Scientist: The target is a putative 3-mercaptopyruvate sulfurtransferase from Actinomycetes: MLDAAAAAEVARRGILLDARATERFEGRTEPIDAVAGHIPGARNAPLDEFTGADGRLLDKERLHAYFASKGVFDSAEVGAYCGSGITAARMALALRQIGVTPAVYVGSWSEWITDPDRPVATGAE

The starting binder is a nanobody: QVQLVETGGGLVQAGGSLRLSCAASGNTSGINSMGWYRQAPGKQRELVAAIFRLGSTFYADSVQGRFTISRDNAKNAVYLQMNSLTPEDTAVYFCNAFRSRGRYTDAPESYWGQGTQVTVSS

Folding the sequences together gives this model.
Amino acid sequence: MLDAAAAAEVARRGILLDARATERFEGRTEPIDAVAGHIPGARNAPLDEFTGADGRLLDKERLHAYFASKGVFDSAEVGAYCGSGITAARMALALRQIGVTPAVYVGSWSEWITDPDRPVATGAE
Amino acid sequence: QVQLVETGGGLVQAGGSLRLSCAASGNTSGINSMGWYRQAPGKQRELVAAIFRLGSTFYADSVQGRFTISRDNAKNAVYLQMNSLTPEDTAVYFCNAFRSRGRYTDAPESYWGQGTQVTVSS
């Protein structure tokens, strides 16, 4: 598991994935938390892109291609977070299907924003 | 159910470019990804490029930087722009659409076009 400082380090040195909806990641809307945006350096991998309408995961070949597109195989260090931890667990299960065990920042976005000194990014990057 | 029609294949000299098109028709709801596979003589079919429901793209290492996949949602079409072609790119290229099945459907997860030949001469 990652705390906030470790999540920031994964974003800097490795691949940190944000499983929230793109609108929340980019900072265009935030219906749940007080602050919109994402952890600087994170990449958006929204749950709805790697699951189907019924909630089932893509098959292994498609999951591999999808997470390769997010840079997951470019680093040995992979982390995952979401709003409050539940969606990150779904992403972790998907990554395990293709042989990757991410470190999960369970506190996620809702914990990240509790410290106003922590930086916030908006937009696609 | 879903029919895929590829166009744009042909013969091109090394260093040249081609643009493949794939139009999807029928019941396209629930398609999660579309993409291109290729199969060269004597080789297994390989995934070359894919585009996912929300716009993420994948490229095989062998084509990264040379090929670009794109999508026109209004036309239910995907395209593969292939630049800097080499003889190793010679293959039959197949359009593929993947649908994550719902719990209560018997619809196939994958749909394939008939393929279009790309030949790159040296």
């Amino acid at each position: 598991m990652l705390d906030a400082a470790a999540a920031a380090e994964v974003a800097r040195r490795g691949i940190l994935l944000d499983a929230r909806a793109t609108e929340r990641f980019e900072g265009r809307t935030e219906p749940i938390d007080a602050v919109a945006g994402h952890i600087p350096g994170a990449r958006n991998a929204p749950l709805d892109e790697f699951t189907g309408a019924d909630g089932r995961l893509l098959d292994k070949e498609r999951l591999h291609a999808y997470f390769a597109s997010k840079g997951v195989f470019d680093s040995a260090e992979v982390g995952a977070y979401c709003g409050s931890g539940i969606t990150a667990a779904r992403m972790a299960l998907a990554l395990r299907q293709i042989g990757v065990t991410p470190a999960v920042y369970v506190g996620s976005w809702s914990e990240w924003i509790t410290d106003p000194d922590r930086p916030v990014a908006t937009g696609a990057e | 159910q879903v029919q895929l029609v590829e166009t744009g294949g042909g013969l091109v000299q090394a260093g040249g470019s081609l643009r493949l098109s794939c139009a999807a028709s029928g019941n396209t709801s629930g398609i999660n990804s579309m993409g291109w596979y290729r199969q060269a003589p004597g080789k297994q079919r390989e995934l070359v490029a894919a585009i996912f429901r929300l716009g993420s793209t994948f490229y095989a290492d062998s084509v990264q930087g040379r090929f670009t996949i794109s999508r026109d949602n209004a036309k239910n079409a995907v395209y593969l722009q292939m630049n800097s072609l080499t003889p190793e790119d010679t293959a039959v290229y197949f359009c593929n659409a993947f649908r994550s099945r719902g719990r209560y459907t018997d619809a196939p997860e994958s749909y394939w076009g008939q393929g279009t030949q790309v030949t790159v001469s040296s």

Where do they meet?

Colleague: The site spans helical target residues, including Asp48, Glu49, Arg62, Ala65 and Tyr66, and a loop running through Thr51 to Asp59. The binder's CDR2 loop lies against Glu49 and the surface around Ala65, while CDR1 and CDR3 reach Leu58 and Arg62. Numbering is sequential along each chain, with no antibody scheme. All structures and outcomes here are computed predictions, not experimental findings. Each mutant is built on and compared with the reference, the best design so far.

Scientist: Does Gly55Asp in the binder weaken or strengthen binding?

Colleague: It greatly weakens predicted binding. The backbone of Gly55, in CDR2, hydrogen-bonds to target Glu49, and the mutant has no reliable bound structure. Aspartate may repel that glutamate or disturb a backbone shape that suits glycine.

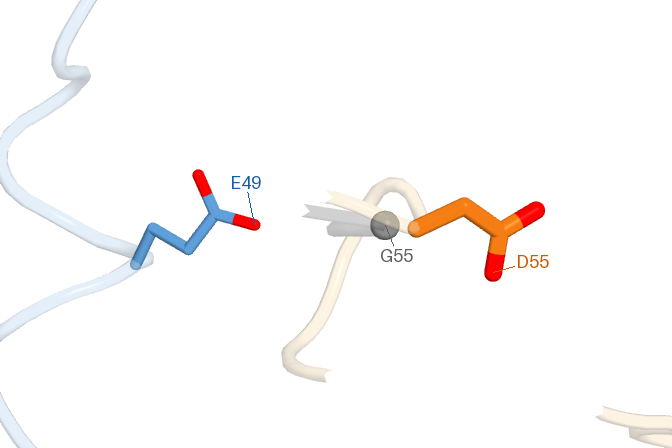
Gly55Asp is laid onto the reference pose beside target Glu49, with the old side chain gray, the new one orange and target residues blue. These views use one predicted model apiece and draw its polar contacts as dashes; the text counts only contacts that most of the models share.

Scientist: True or false: Ser100Thr would boost affinity.

Colleague: True, predicted affinity goes up, and this becomes the reference. In CDR3, Ser100 only grazes target Gly52 and Leu58, whereas threonine rests against both, probably helped by its extra methyl group. A hydrogen bond to the backbone of target Thr51 also passes from binder Arg53 to Asn32.

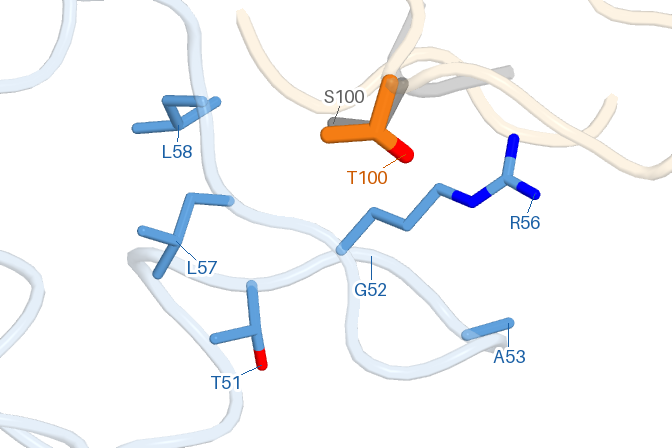
Ser100Thr is shown with target Gly52, Arg56 and Leu58.

Scientist: Up, down or flat: how does Phe98Tyr with Arg101Tyr affect binding?

Colleague: Up, in the prediction, and both CDR3 mutations carry forward. Tyr98 keeps the ring's contacts with target Leu58, Asp59 and Arg62 and adds a hydrogen bond to the Asp59 backbone. Arg101 skims target Asp54 and Arg56, and Tyr101 skims only Asp54. Since the mutations arrive together, neither can take the credit alone.

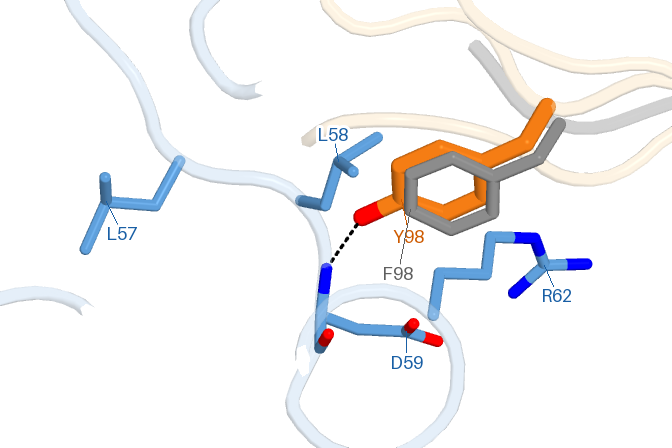
Phe98Tyr is shown with target Leu58, Asp59 and Arg62.

Scientist: Does the mutant with Asn32Gln and Arg103Phe lose affinity?

Colleague: Yes, predicted affinity is lost. Asn32, in CDR1, touches target Leu58 and hydrogen-bonds to the Thr51 backbone. The longer glutamine does the same and also reaches target Asp48 and Gly52, although binder Arg53 loses its bond to Thr51. Position 103, in CDR3, has no lasting contact either way. The contacts, mostly gains, don't explain the decline.

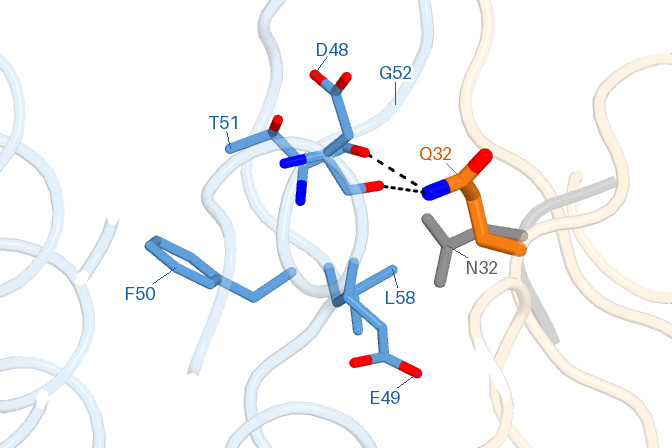
Asn32Gln is shown with target Asp48, Thr51, Gly52 and Leu58.

Scientist: Does Phe52Tyr gain or lose affinity compared with the reference?

Colleague: It loses a great deal of predicted affinity. Phe52, in CDR2, nestles among target Glu49, Leu58, Ala65 and Tyr66, and with tyrosine the binder cannot be placed with confidence. That largely nonpolar spot may offer the added hydroxyl neither room nor a partner.

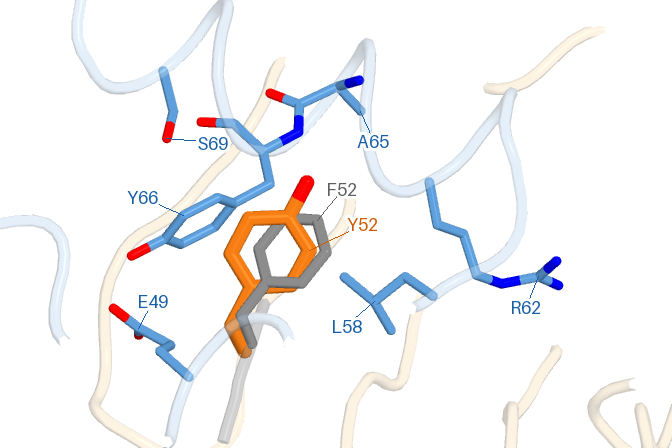
Phe52Tyr is laid onto the reference pose among target Glu49, Leu58, Ala65 and Tyr66.

Scientist: Hypothetically, would Asn32Ser with Ser56Gly make binding worse or better?

Colleague: Worse, as modelled. Ser32 gives up asparagine's contacts with target Thr51 and Leu58. Ser56, in CDR2, hydrogen-bonds to target Glu49 and Lys70 and lies against Tyr66, while glycine merely brushes target Ser69. The binder shifts, and its Phe52 leaves Glu49 and Leu58. Either shortened residue could be responsible.

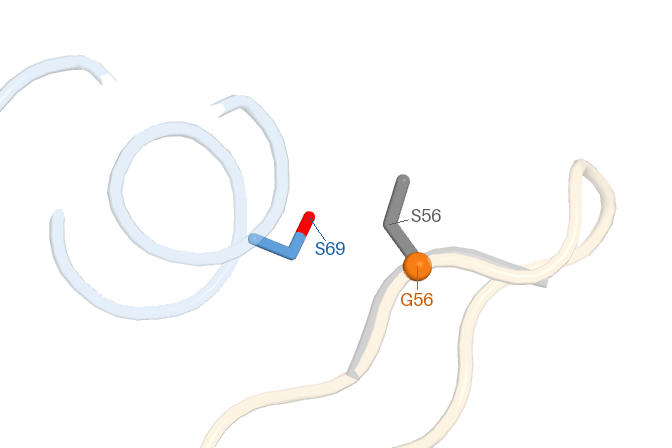
Ser56Gly is shown near target Ser69, with the old binder laid onto the new pose.

Scientist: Does Tyr98Trp weaken or strengthen binding?

Colleague: Neither; predicted binding is about steady, so the reference keeps tyrosine. Of target Leu58, Asp59 and Arg62, the larger ring retains only Arg62. The binder moves and picks up other contacts, such as its Leu47 with target Glu61, which may offset the losses.

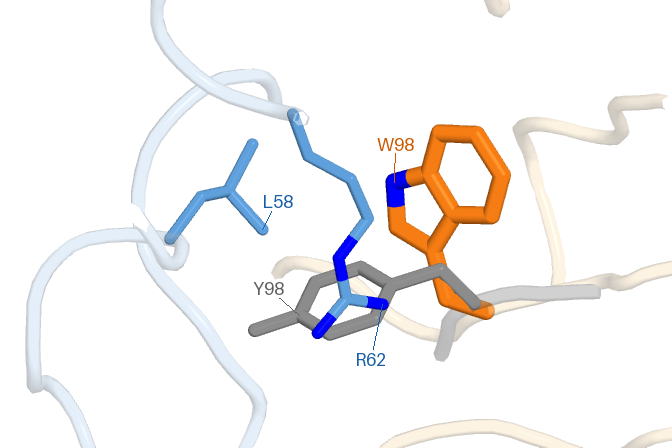
Tyr98Trp is shown with target Leu58 and Arg62, with the old binder laid onto the new pose.

Scientist: True or false: Ser56Glu would raise affinity.

Colleague: False; predicted affinity goes far down. Serine's hydrogen bonds with target Glu49 and Lys70 give way to a complex with no dependable arrangement. Glutamate could in principle pair with the lysine, but it is probably too long and too close to the acidic Glu49.

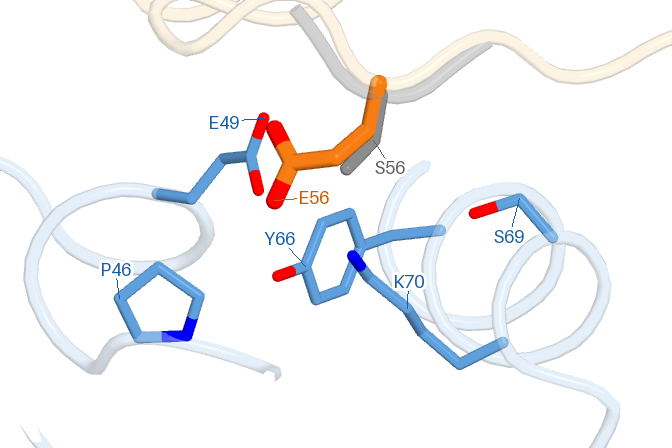
Ser56Glu is laid onto the reference pose near target Glu49, Tyr66 and Lys70.

Scientist: Is binding up, down or flat with Ser33Trp?

Colleague: Up, by prediction, making this the new reference. Ser33, in CDR1, hydrogen-bonds to target Arg62 in the starting design but by now hardly reaches it. Tryptophan lies against both Arg62 and Ala65. Its broad ring seems to outweigh losses elsewhere, including the bonds from binder Arg53 to target Thr51 and from binder Ser110 to target Arg62.

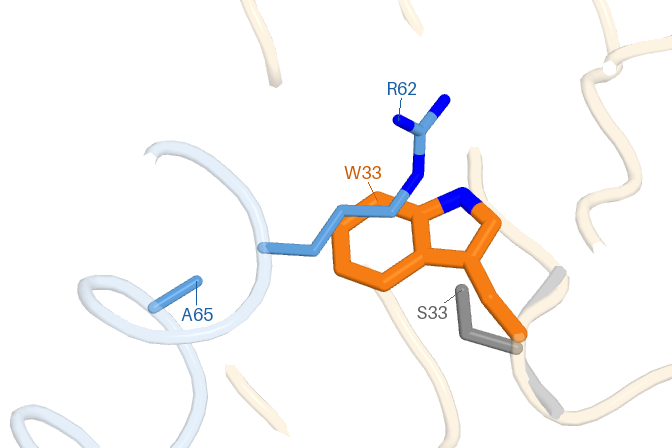
Ser33Trp is shown with target Arg62 and Ala65.

Scientist: Does the Tyr98Ser mutant lose affinity?

Colleague: Yes, it is predicted to. Serine touches and hydrogen-bonds to target Arg62 but lacks tyrosine's reach to Leu58 and Asp59. Binder Thr100 and Tyr101 lose contacts too. Since tryptophan is tolerated here, aromatic bulk seems more useful than that new bond.

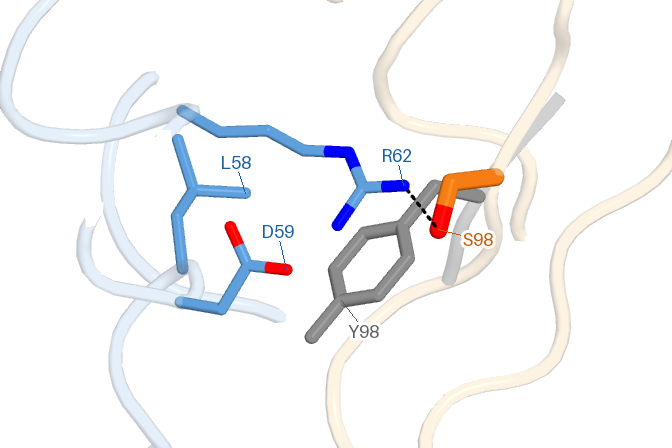
Tyr98Ser is shown with target Leu58, Asp59 and Arg62.

Scientist: Does Arg53Glu with Tyr101Gly gain or lose affinity against the reference?

Colleague: It loses heavily in the prediction. Arg53, in CDR2, hydrogen-bonds to the backbone of target Asp48, whereas glutamate scarcely meets Asp48 and Glu49. In the current reference Tyr101 rests on target Asp54 and Arg56, and glycine leaves only a faint touch on Asp54. This pair alone cannot tell us which loss matters.

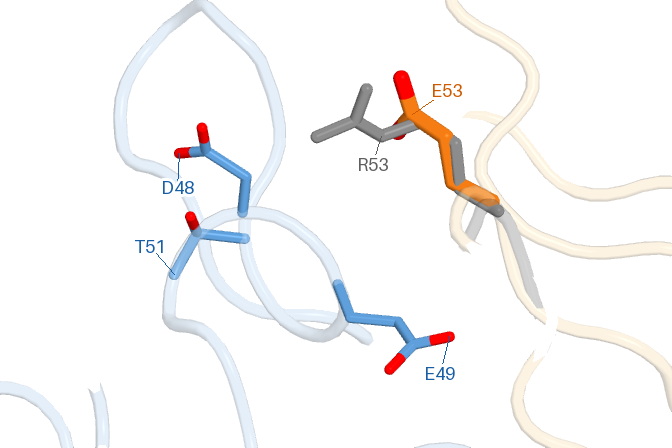
Arg53Glu in the double mutant is shown with target Asp48, Glu49 and Thr51.

Scientist: Would Arg53Glu alone make binding worse or better?

Colleague: Far worse, as computed, so it does damage even with Tyr101 present. The bond to target Asp48 again disappears, and the binder shifts. Glutamate's side chain cannot donate that bond, and its negative charge is probably repelled by Asp48 and Glu49.

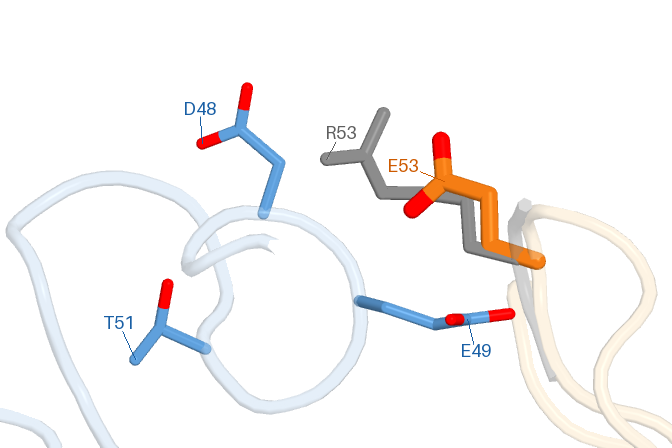
Arg53Glu alone is shown with target Asp48, Glu49 and Thr51.

Scientist: Does Asp106Gln weaken or strengthen binding?

Colleague: It sharply weakens predicted binding. In the reference, Asp106 of CDR3 holds target Arg56 through a salt bridge and a backbone hydrogen bond. Neutral glutamine makes only glancing contact, and binder Tyr98 and Tyr101 come away from target Asp59 and Asp54, respectively. The charge pair may anchor this whole stretch of CDR3.

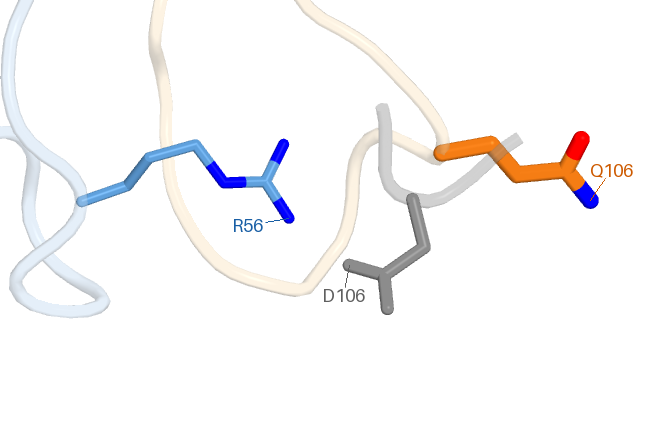
Asp106Gln is shown with target Arg56.

Scientist: True or false: Thr100Leu would boost affinity.

Colleague: False; predicted affinity goes down. Threonine now sits against target Gly52, Arg56 and Leu58, and leucine adds Thr51 and Leu57, so the contacts don't account for the drop. Leucine may crowd the loop, or threonine's hydroxyl may be missed.

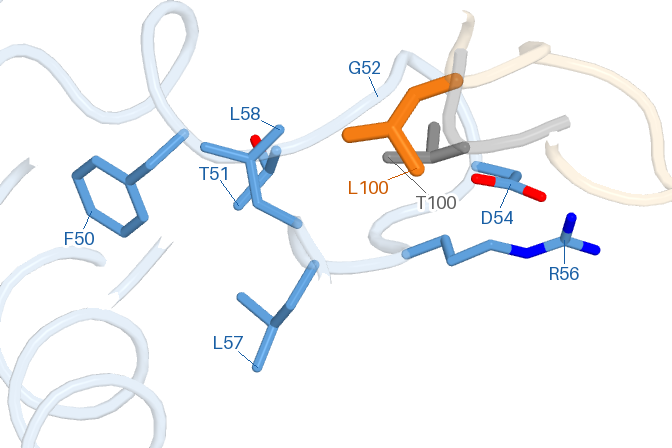
Thr100Leu is shown with target Thr51, Gly52, Arg56, Leu57 and Leu58.

Scientist: Up, down or flat: what does Phe58Ile do to binding?

Colleague: Far down, in the prediction. Binder Phe58, in CDR2, covers target Ala65 and Ala68, and with isoleucine no convincing complex emerges. Alanines leave a shallow nonpolar surface on a helix, which a flat ring likely covers better than a shorter, branched side chain.

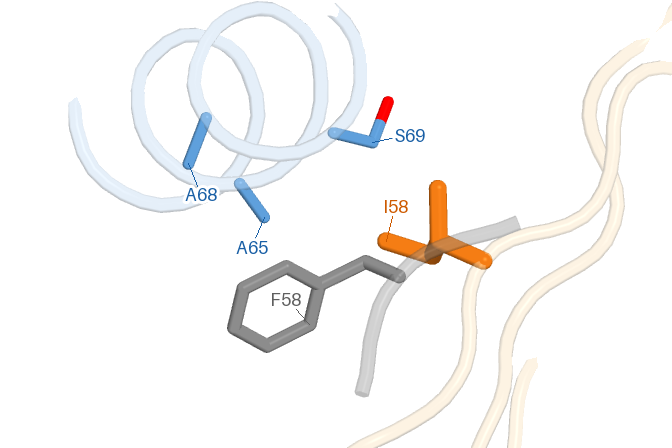
Phe58Ile is laid onto the reference pose beside target Ala65, Ala68 and Ser69.

Scientist: Does the Asp106Glu mutant lose affinity?

Colleague: Yes, predicted affinity falls, though less than with glutamine. Glutamate keeps the charge but loses the salt bridge and backbone bond to target Arg56, and binder Tyr101 slips off target Asp54. Aspartate's shorter length apparently matters along with its charge.

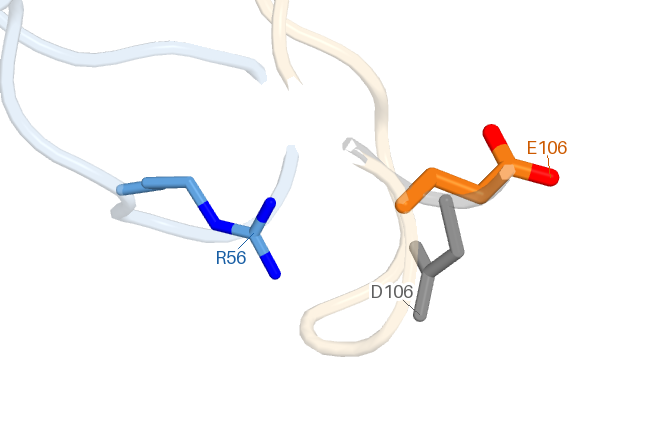
Asp106Glu is shown with target Arg56.

Scientist: Compared with the reference, does Phe52Asn with Thr100Arg gain or lose affinity?

Colleague: It suffers a large predicted loss. Phe52 and Thr100 both contact target Leu58 in the reference, and the mutant has no trustworthy placement. A small polar residue may underfill the ring's space, and arginine may be too bulky for threonine's, but their effects cannot be separated here.

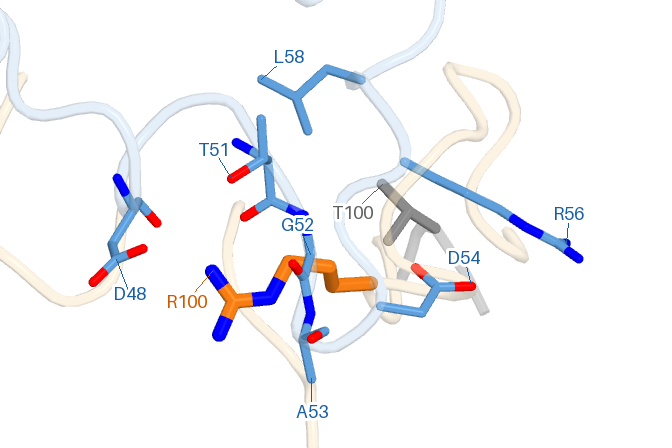
Thr100Arg is laid onto the reference pose near target Gly52, Asp54, Arg56 and Leu58.

Scientist: Hypothetically, would Phe52Leu make binding worse or better?

Colleague: Much worse, by prediction. Without the ring between target Glu49, Leu58, Ala65 and Tyr66, the binder's position is again uncertain. Leucine is nonpolar and tyrosine is aromatic, yet neither substitutes, which suggests that the site needs phenylalanine's particular shape.

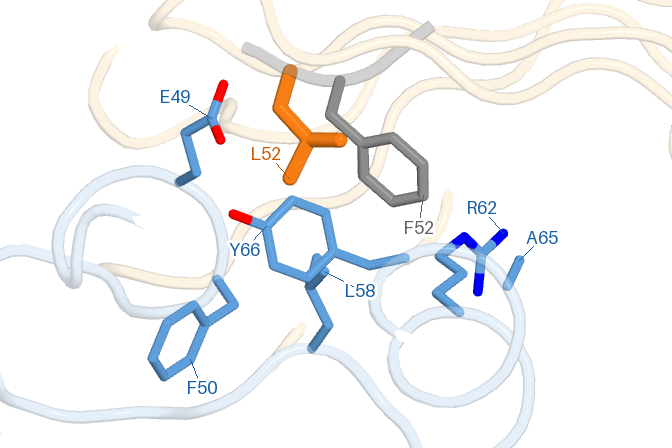
Phe52Leu is shown with target Glu49, Leu58, Ala65 and Tyr66.

Scientist: Which design comes out best overall?

Colleague: The one carrying Ser33Trp, Phe98Tyr, Ser100Thr and Arg101Tyr. It is predicted to bind far better than the start, with moderate confidence in the modelled interface. Its sequence is: QVQLVETGGGLVQAGGSLRLSCAASGNTSGINWMGWYRQAPGKQRELVAAIFRLGSTFYADSVQGRFTISRDNAKNAVYLQMNSLTPEDTAVYFCNAYRTYGRYTDAPESYWGQGTQVTVSS

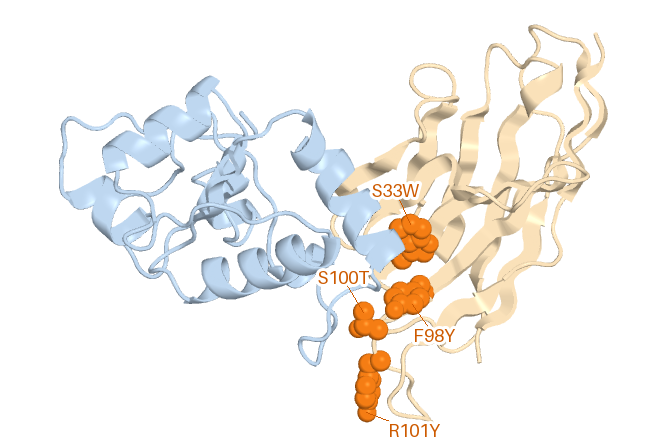
The whole final complex is shown with the target pale blue, the binder pale orange and the side chains that differ from the start as orange spheres.

Scientist: So what does this target want from a binder?

Colleague: The predictions favor keeping CDR2 as it begins. That means phenylalanine at binder positions 52 and 58 for the nonpolar surface around target Ala65, and binder Arg53, Gly55 and the small, hydrogen-bonding Ser56 beside the acidic target residues Asp48 and Glu49.

In CDR1 and CDR3, they favor tryptophan at 33 and an aromatic ring at 98 against target Arg62, a compact threonine at 100 against target Gly52 and Leu58, and aspartate at 106 paired with target Arg56. Binder Tyr101 also covers the target's loop, though its contribution is never isolated.

They argue against negative charge at binder positions 53, 55 and 56, a small residue at 98 and a bulky one at 100. Even conservative swaps at 52 and 106 lower predicted affinity, so those positions appear to need a close match in shape as well as chemistry.